The target is a DUF3298 domain-containing protein from Prevotella, and the sequence used here may be just one domain of it. The site of interest combines a hydrophobic, partly aromatic patch with a neighbouring stretch of mostly acidic residues.

Target sequence: MTSSKTGAMLRNILKVNNVKELQPILRAGVESYFRSCEEDNGTHNVSSRVKEDMEGLFLEKGIIPLPKDEVYLSPKGVVFVYGQYEIGPYAIGMPTFTVPYSKIEKFLSPEAQRLAGIK

The starting design, a helical minibinder of 84 residues: SPSEEEIMEILYQQLRDDLDYIVRKFKELYPDPKSPENLAKLKRIFRSTTRKVLALYGFTEEDVEDSPYKKEIEEIVEEALKKL

Backbone model:
């Protein structure tokens, strides 16, 4: 939610009973973040290095959590931001990625769907 | 502007801090952290983390491989492993 006057009022933007349902989306997002980092760095064998990067995450029971802070809406989709140290060491930075609405709409609260122009 | 030696000292400290954090978190997440499987995983995490710390300062793994910095980095890694 870029510049929305109701940003602070959009708690619970995601409506998910079990974070395991989001794992394909969250994994793909973090992988996309790592791929961009490796490409920006000029890394050889980007795909192999991204696999190593994913192994470096610190996850309870192998599960990528929902971000500690709320996600937000943007023109391109739902933006996920993990803070420093939230899912790994300082060196991984603040994993950030945007999930297109078409891929995540069923996990949005009714209010978030309306604000995103889905319903 | 800082010399390359001064930059490397900052890099080494960042690496020490990250690896120490990793060891602490690893002990919290894995009940048997010294098992062969878990130790191999920790070493892979260390390798990925080292690469990322290098990247923060503009270095690749290849840059380090042929440099005098490799020995110091290996020593930092080994010291962190001892804290497991």

On the target, the patch includes loop residues F58, L59, Y85, I87, G88 and P89, plus helical Y90, A91 and I92. The charged part comprises E38, E52, D53 and E55, with the basic R49 among them. Nothing here is measured in a lab: the structures are computed, and each effect is judged by how a prediction model rates the interface.

Each step mutates the best design so far. The starting design has no reliable placement on the target, so its residues have no contacts that can be trusted.

## Step 1: D18I

Binder D18, in helix 1, trades its negative charge for a branched hydrocarbon side chain. The mutation is predicted to weaken binding, and the starting design stays. The variant has no reliable placement either, so contacts cannot explain the drop.

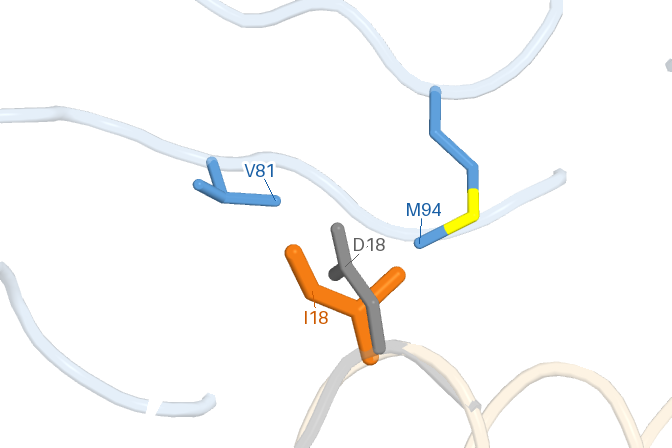
D18I near target V81 and M94, with the old binder laid onto the new pose, the old side chain gray, the new one orange and target residues blue. Dashes in these pictures mark polar contacts in a single prediction; the text follows the consensus of the predictions, so the two can differ.

## Step 2: R44K

In binder helix 2, R44 has no established partner and becomes lysine, which keeps the charge but gives up the guanidinium group. Predicted affinity is about the same, and the mutation is not kept. Where the binder sits remains uncertain.

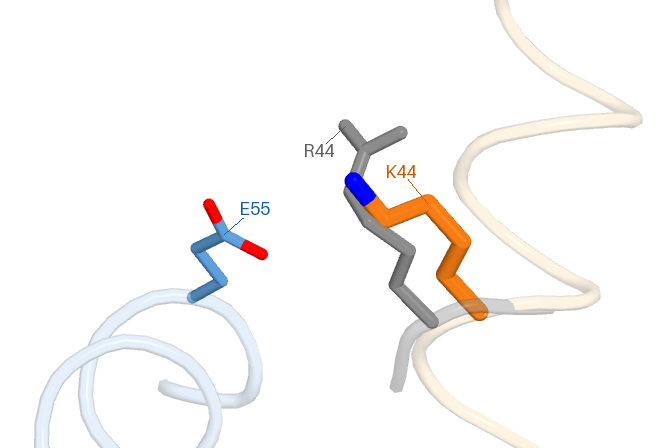
R44K on the binder, shown with target E55.

## Step 3: R47A

Another helix 2 arginine with unknown contacts, R47, is cut back to alanine. This makes little difference to predicted binding, so the arginine stays. A47 makes no consistent contact with the target, and the long, charged side chain seems to add little at this stage.

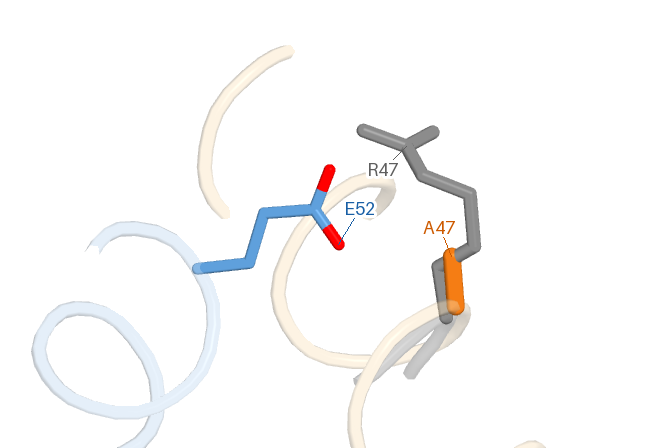
R47A on the binder, with target E52 drawn.

## Step 4: D18A

Alanine replaces binder D18, removing the carboxylate and leaving only a methyl group. Predicted affinity falls, and the mutation is dropped. The complex is still poorly defined, but since a small residue loses just as isoleucine does, bulk alone is an unlikely cause.

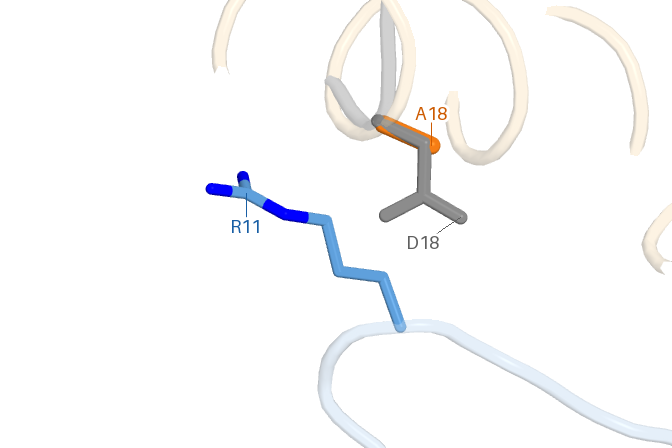
D18A near target R11, with the old binder overlaid on the new pose.

## Step 5: D18T

Binder D18 now becomes threonine, which is uncharged but can still form hydrogen bonds. This too is predicted to weaken binding and is discarded. No dependable contacts emerge, though the result suggests that a hydroxyl cannot stand in for the carboxylate.

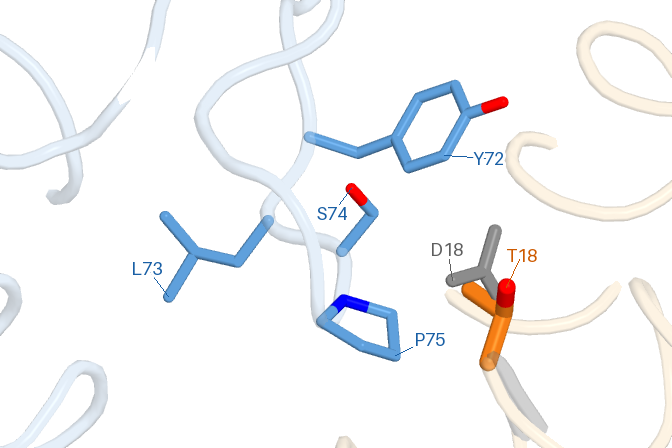
D18T with target Y72, L73, S74 and P75, the old binder laid onto the new pose.

## Step 6: K52T

Binder K52, in helix 2 and without an assignable partner, changes to the short, neutral threonine. Predicted affinity falls below that of the starting design, so lysine is retained. Losing either charge or reach could matter, but the placement is too uncertain to say.

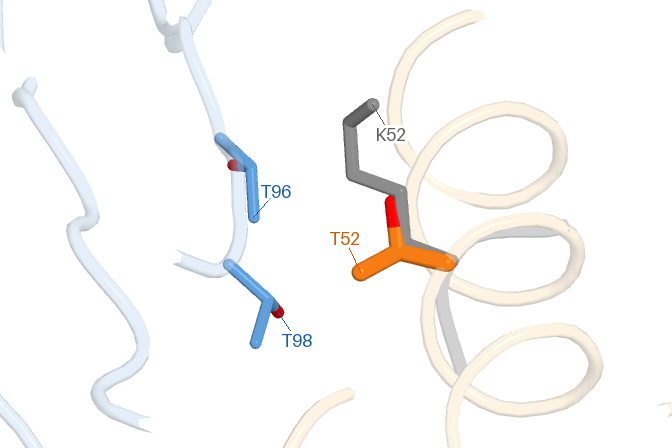
K52T with target T96 and T98, the old binder superimposed on the new pose.

## Step 7: K25M

Methionine takes the place of K25 in binder helix 1, keeping a long, flexible chain without the charge. The swap is predicted to weaken binding and is left behind. Neither version docks convincingly, which leaves the loss unexplained.

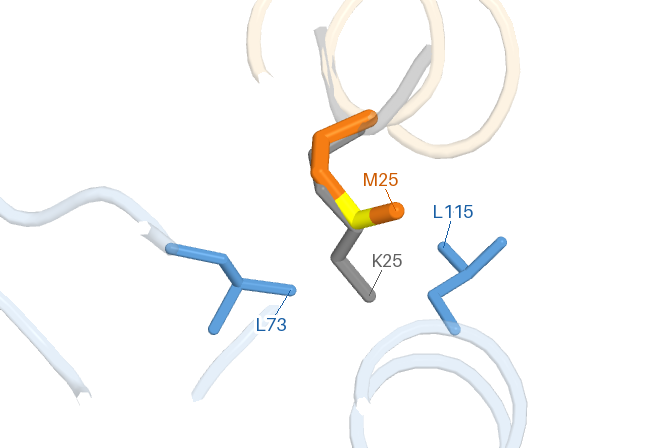
K25M near target L73 and L115, with the old binder laid onto the new pose.

## Step 8: D18W

Binder D18 becomes tryptophan, the largest aromatic residue. Predicted affinity falls, the docking stays ambiguous, and aspartate remains. Small, polar, aliphatic and aromatic replacements have all lost here, so the likely common cause is removal of the carboxylate.

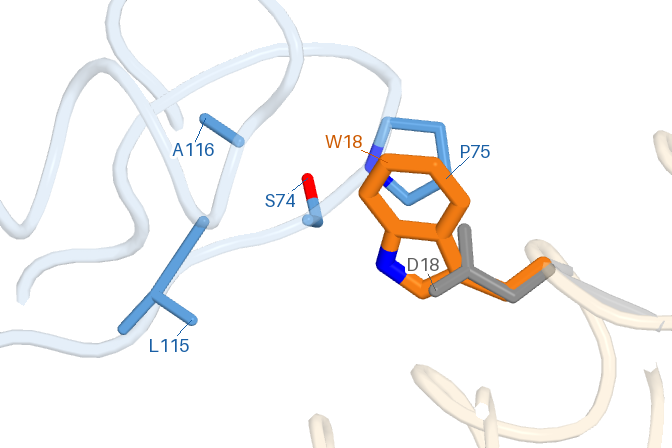
D18W with target S74, P75, L115 and A116, the old binder overlaid on the new pose.

## Step 9: E61D

In binder helix 3, E61 has no known contacts and is shortened by one methylene while staying acidic. Predicted binding is essentially unchanged, so glutamate stays. With the binder still unsettled, this says little about the reach needed here.

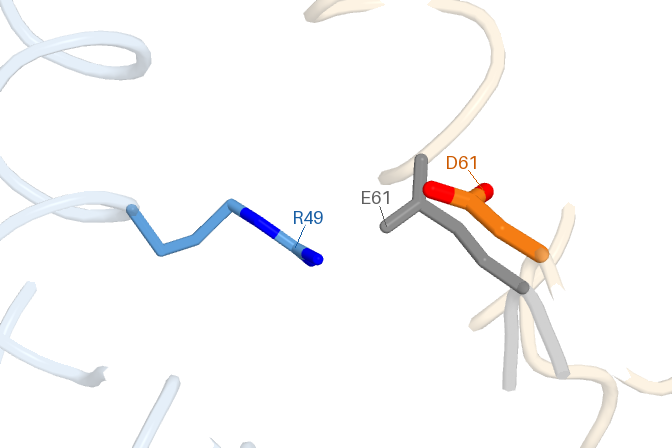
E61D on the binder, alongside target R49.

## Step 10: E62M

The adjacent binder residue, E62, goes from acidic to hydrophobic as methionine. Predicted affinity holds about level, and the mutation is not adopted. Neither side chain can be reliably paired with a target residue.

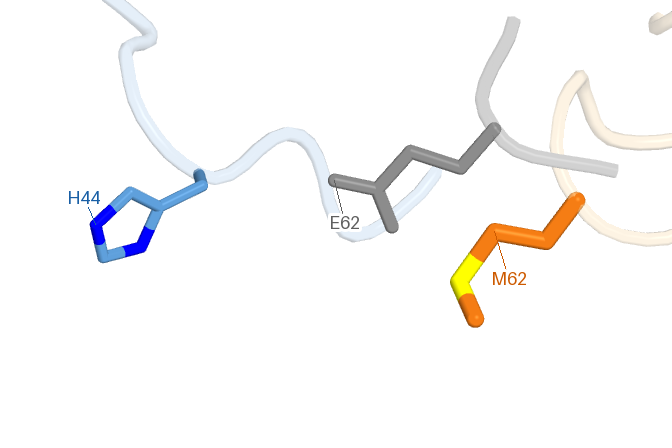
E62M on the binder, shown with target H44.

## Step 11: R51M

Binder R51, in helix 2, becomes methionine, losing its charge while keeping much of its length. There is no clear effect on predicted binding, and arginine is retained. The variant is too loosely placed to offer contacts worth interpreting.

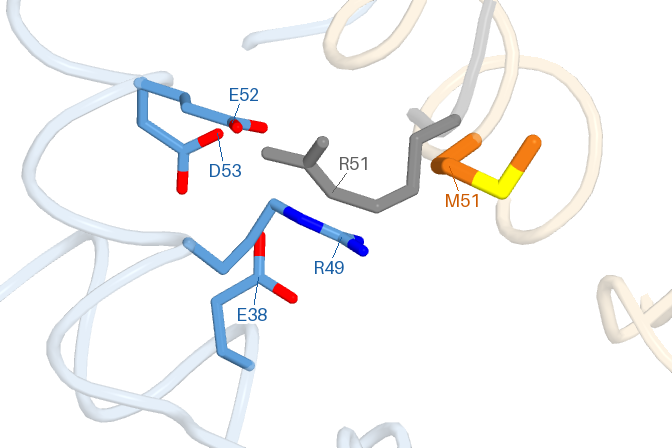
R51M on the binder, with target E38, R49, E52 and D53.

## Step 12: S67T

S67 lies in a binder loop, with no established target contact, and threonine adds a methyl beside its hydroxyl. Predicted affinity hardly moves, and the binding mode stays unresolved. The starting design is still the best design so far.

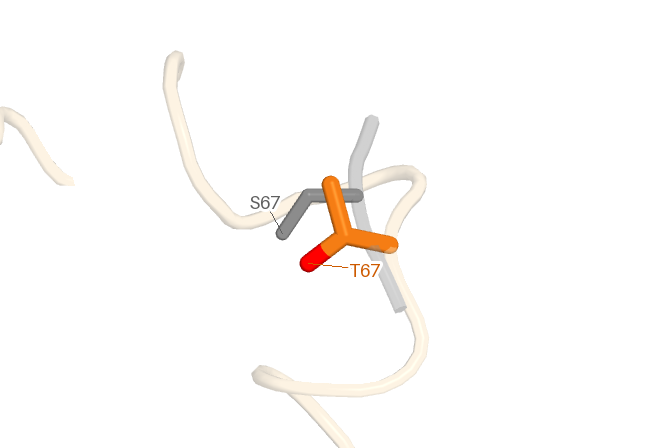
S67T on the binder, with no target residue near enough to draw.

## Step 13: L29W

Late in binder helix 1, L29, whose contacts are undefined, is enlarged to tryptophan. Predicted binding comes out about even, so leucine stays. The extra aromatic surface is not enough to give the binder a well-defined position.

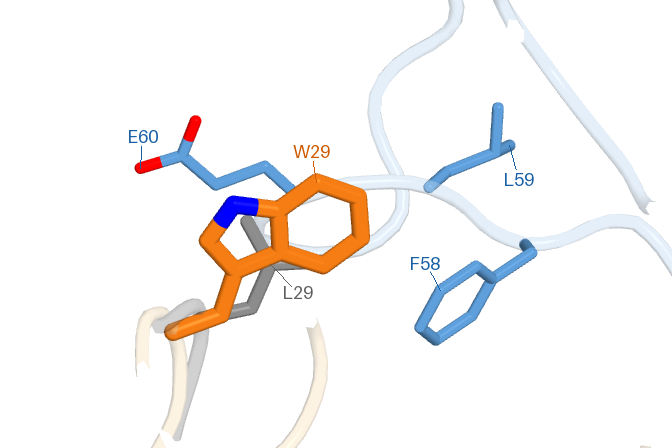
L29W near target F58, L59 and E60, with the old binder laid onto the new pose.

## Step 14: S48T

Binder S48, in helix 2 and likewise without defined contacts, becomes threonine. The mutation is predicted to strengthen binding, and S48T is carried forward as the best design so far.

The binder now has a placement that can be interpreted. T48 itself only grazes target E52 and D53, while binder K41 and K52, on the same helix, form salt bridges to the target's acidic residues. Such light contact at position 48 does not explain the gain. The added methyl may help helix 2 settle in one orientation, but that is an inference.

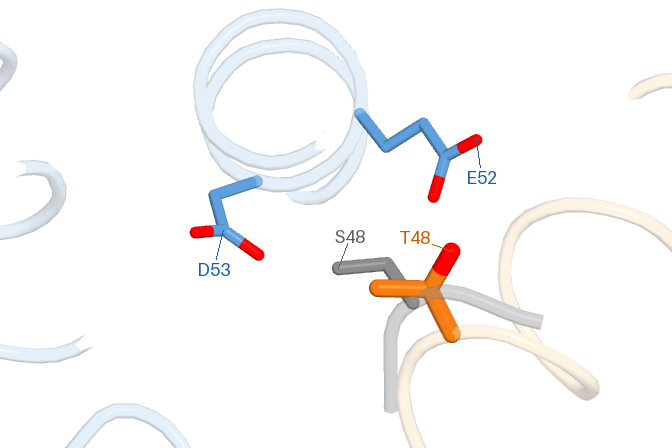
S48T on the binder, beside target E52 and D53.

## Step 15: K41E

In the S48T design, binder K41 in helix 2 forms a salt bridge with target E55. Glutamate reverses its charge. Predicted affinity falls sharply, and the mutation is rejected.

The binder loses its defined placement altogether. A likely reason is the loss of a side chain that complements E55, perhaps made worse by bringing two carboxylates together.

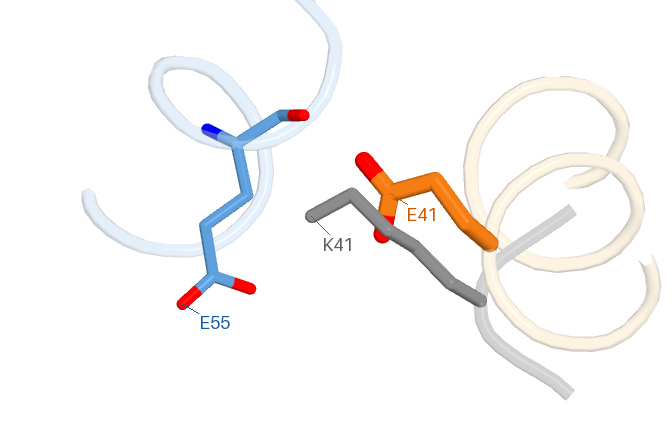
K41E on the binder, with target E55.

## Step 16: K52A

Binder K52 forms salt bridges with target E38 and D53 and lies against D53, A91 and I92. Alanine removes both its amine and most of its hydrocarbon stem. This is predicted to weaken binding greatly, so K52 stays.

The variant no longer docks reliably. Lysine probably does two jobs here, pairing its tip with the acids while its stem covers the edge of the hydrophobic patch. Neither alanine nor the threonine of step 6 has the charge or length for that.

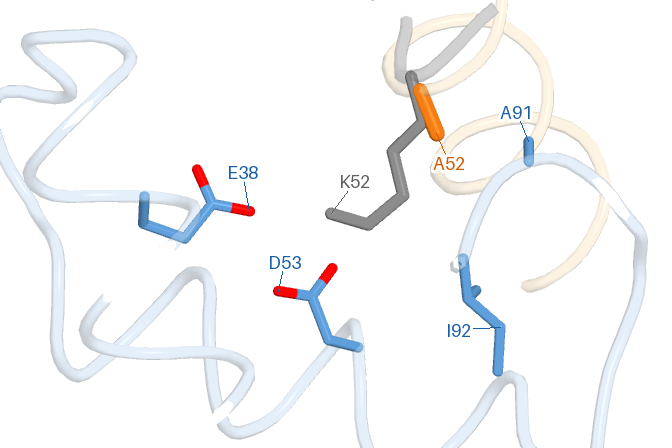
K52A on the binder, with target E38, D53, A91 and I92.

## Step 17: K41Y

Binder K41, the salt-bridge partner of target E55, is replaced by a neutral, aromatic tyrosine. Predicted affinity falls a long way, leaving S48T alone as the best design so far.

Again the placement becomes uncertain. Tyrosine brings no negative charge, so repulsion cannot account for both losses at this position. The simpler reading is that a flexible, positive side chain suits the space beside E55, and neither replacement supplies one.

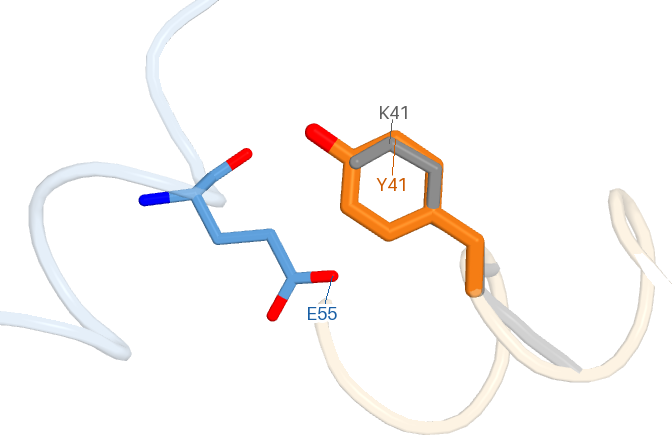
K41Y with target E55, the variant laid onto the earlier design's pose.

## Step 18: I22V

Binder I22, in helix 1, rests against target F58 and P89. Valine keeps the branched, hydrophobic character with one carbon fewer. Predicted affinity rises, making I22V/S48T the best design so far.

V22 still contacts F58 and P89, and elsewhere binder K52 gains packing against target F34. The smaller side chain may let the helices seat a little differently without giving up the hydrophobic contact. It is worth checking the whole interface after even a conservative mutation, since the new contact here appears on another helix.

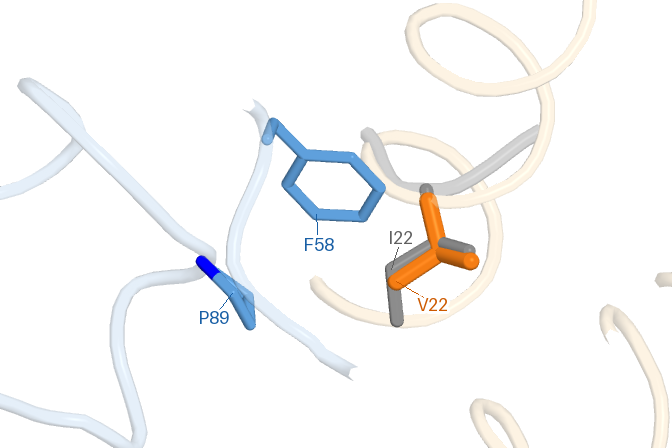
I22V on the binder, with target F58 and P89.

## Step 19: L29Q

Binder L29, in helix 1, sits against target F58 and is changed to the polar glutamine. The change is predicted to strengthen binding, and it joins the two mutations already kept.

Q29 only brushes target F58 and L59, and binder K41 loses its salt bridge to E55, though it still lies against that residue. These contacts do not explain the gain. Glutamine may suit a partly exposed rim position, which would fit the lack of benefit from tryptophan in step 13, although that was in a different background. The result also suggests that the value of K41 is not limited to one salt bridge.

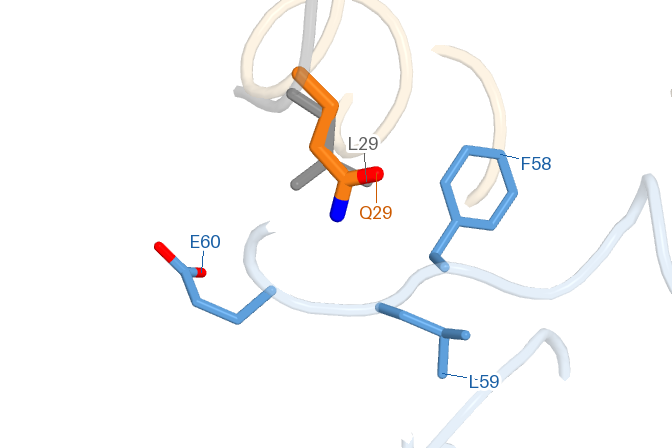
L29Q on the binder, near target F58, L59 and E60.

## The final design and what this target wants

The best design overall is I22V/L29Q/S48T. Its predicted binding is far stronger than that of the starting design, and its interface is modelled with confidence.

Final sequence: SPSEEEIMEILYQQLRDDLDYVVRKFKEQYPDPKSPENLAKLKRIFRTTTRKVLALYGFTEEDVEDSPYKKEIEEIVEEALKKL

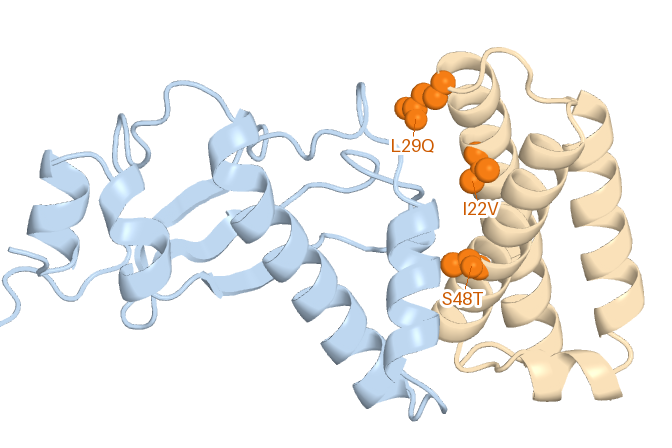
The whole final complex, with the target pale blue, the binder pale orange and the side chains of I22V/L29Q/S48T as orange spheres.

The predictions favor a binder that covers target F58 and P89 with closely fitted nonpolar surface. Binder Y21, V22, K25, F26 and I45 gather around F58, while D18, Y21, V22 and T49 meet P89. Nearby, binder Q14 and L56 lie against target Y90, and V53 and L56 against A91. More hydrophobic bulk is not automatically better: valine is preferred to isoleucine at binder position 22, and glutamine to leucine at 29.

They also favor polar groups that reach the target's backbone within this patch. Binder D18 hydrogen-bonds to the backbone of Y90 and A91, and binder Y21 to that of Y85 and G88. This offers a plausible reason to keep aspartate at 18, although its replacements were all compared before the binder had a defined position. Y21 was never mutated, so its role rests on the modelled structure alone.

Against the acidic stretch, the predictions favor long, positive side chains on helix 2, with threonine rather than serine at 48. Binder K52 pairs with target E38 and D53 while packing against F34, A91 and I92. Binder R51 pairs with the same two acids, R44 pairs with E55, and K41 rests against E55. Target R49 is the basic exception, forming a salt bridge with binder E61 but sitting close to the like charges of binder R47 and R51. The neutral results at 44, 47, 51 and 61 come from the poorly placed starting design, so they do not show that these positions are free to vary in the final one.

The changes to avoid, according to the predictions, are above all shortening binder K52 to a neutral residue or putting an acidic or aromatic residue at 41, followed by removing the carboxylate of D18 or exchanging K25 for methionine.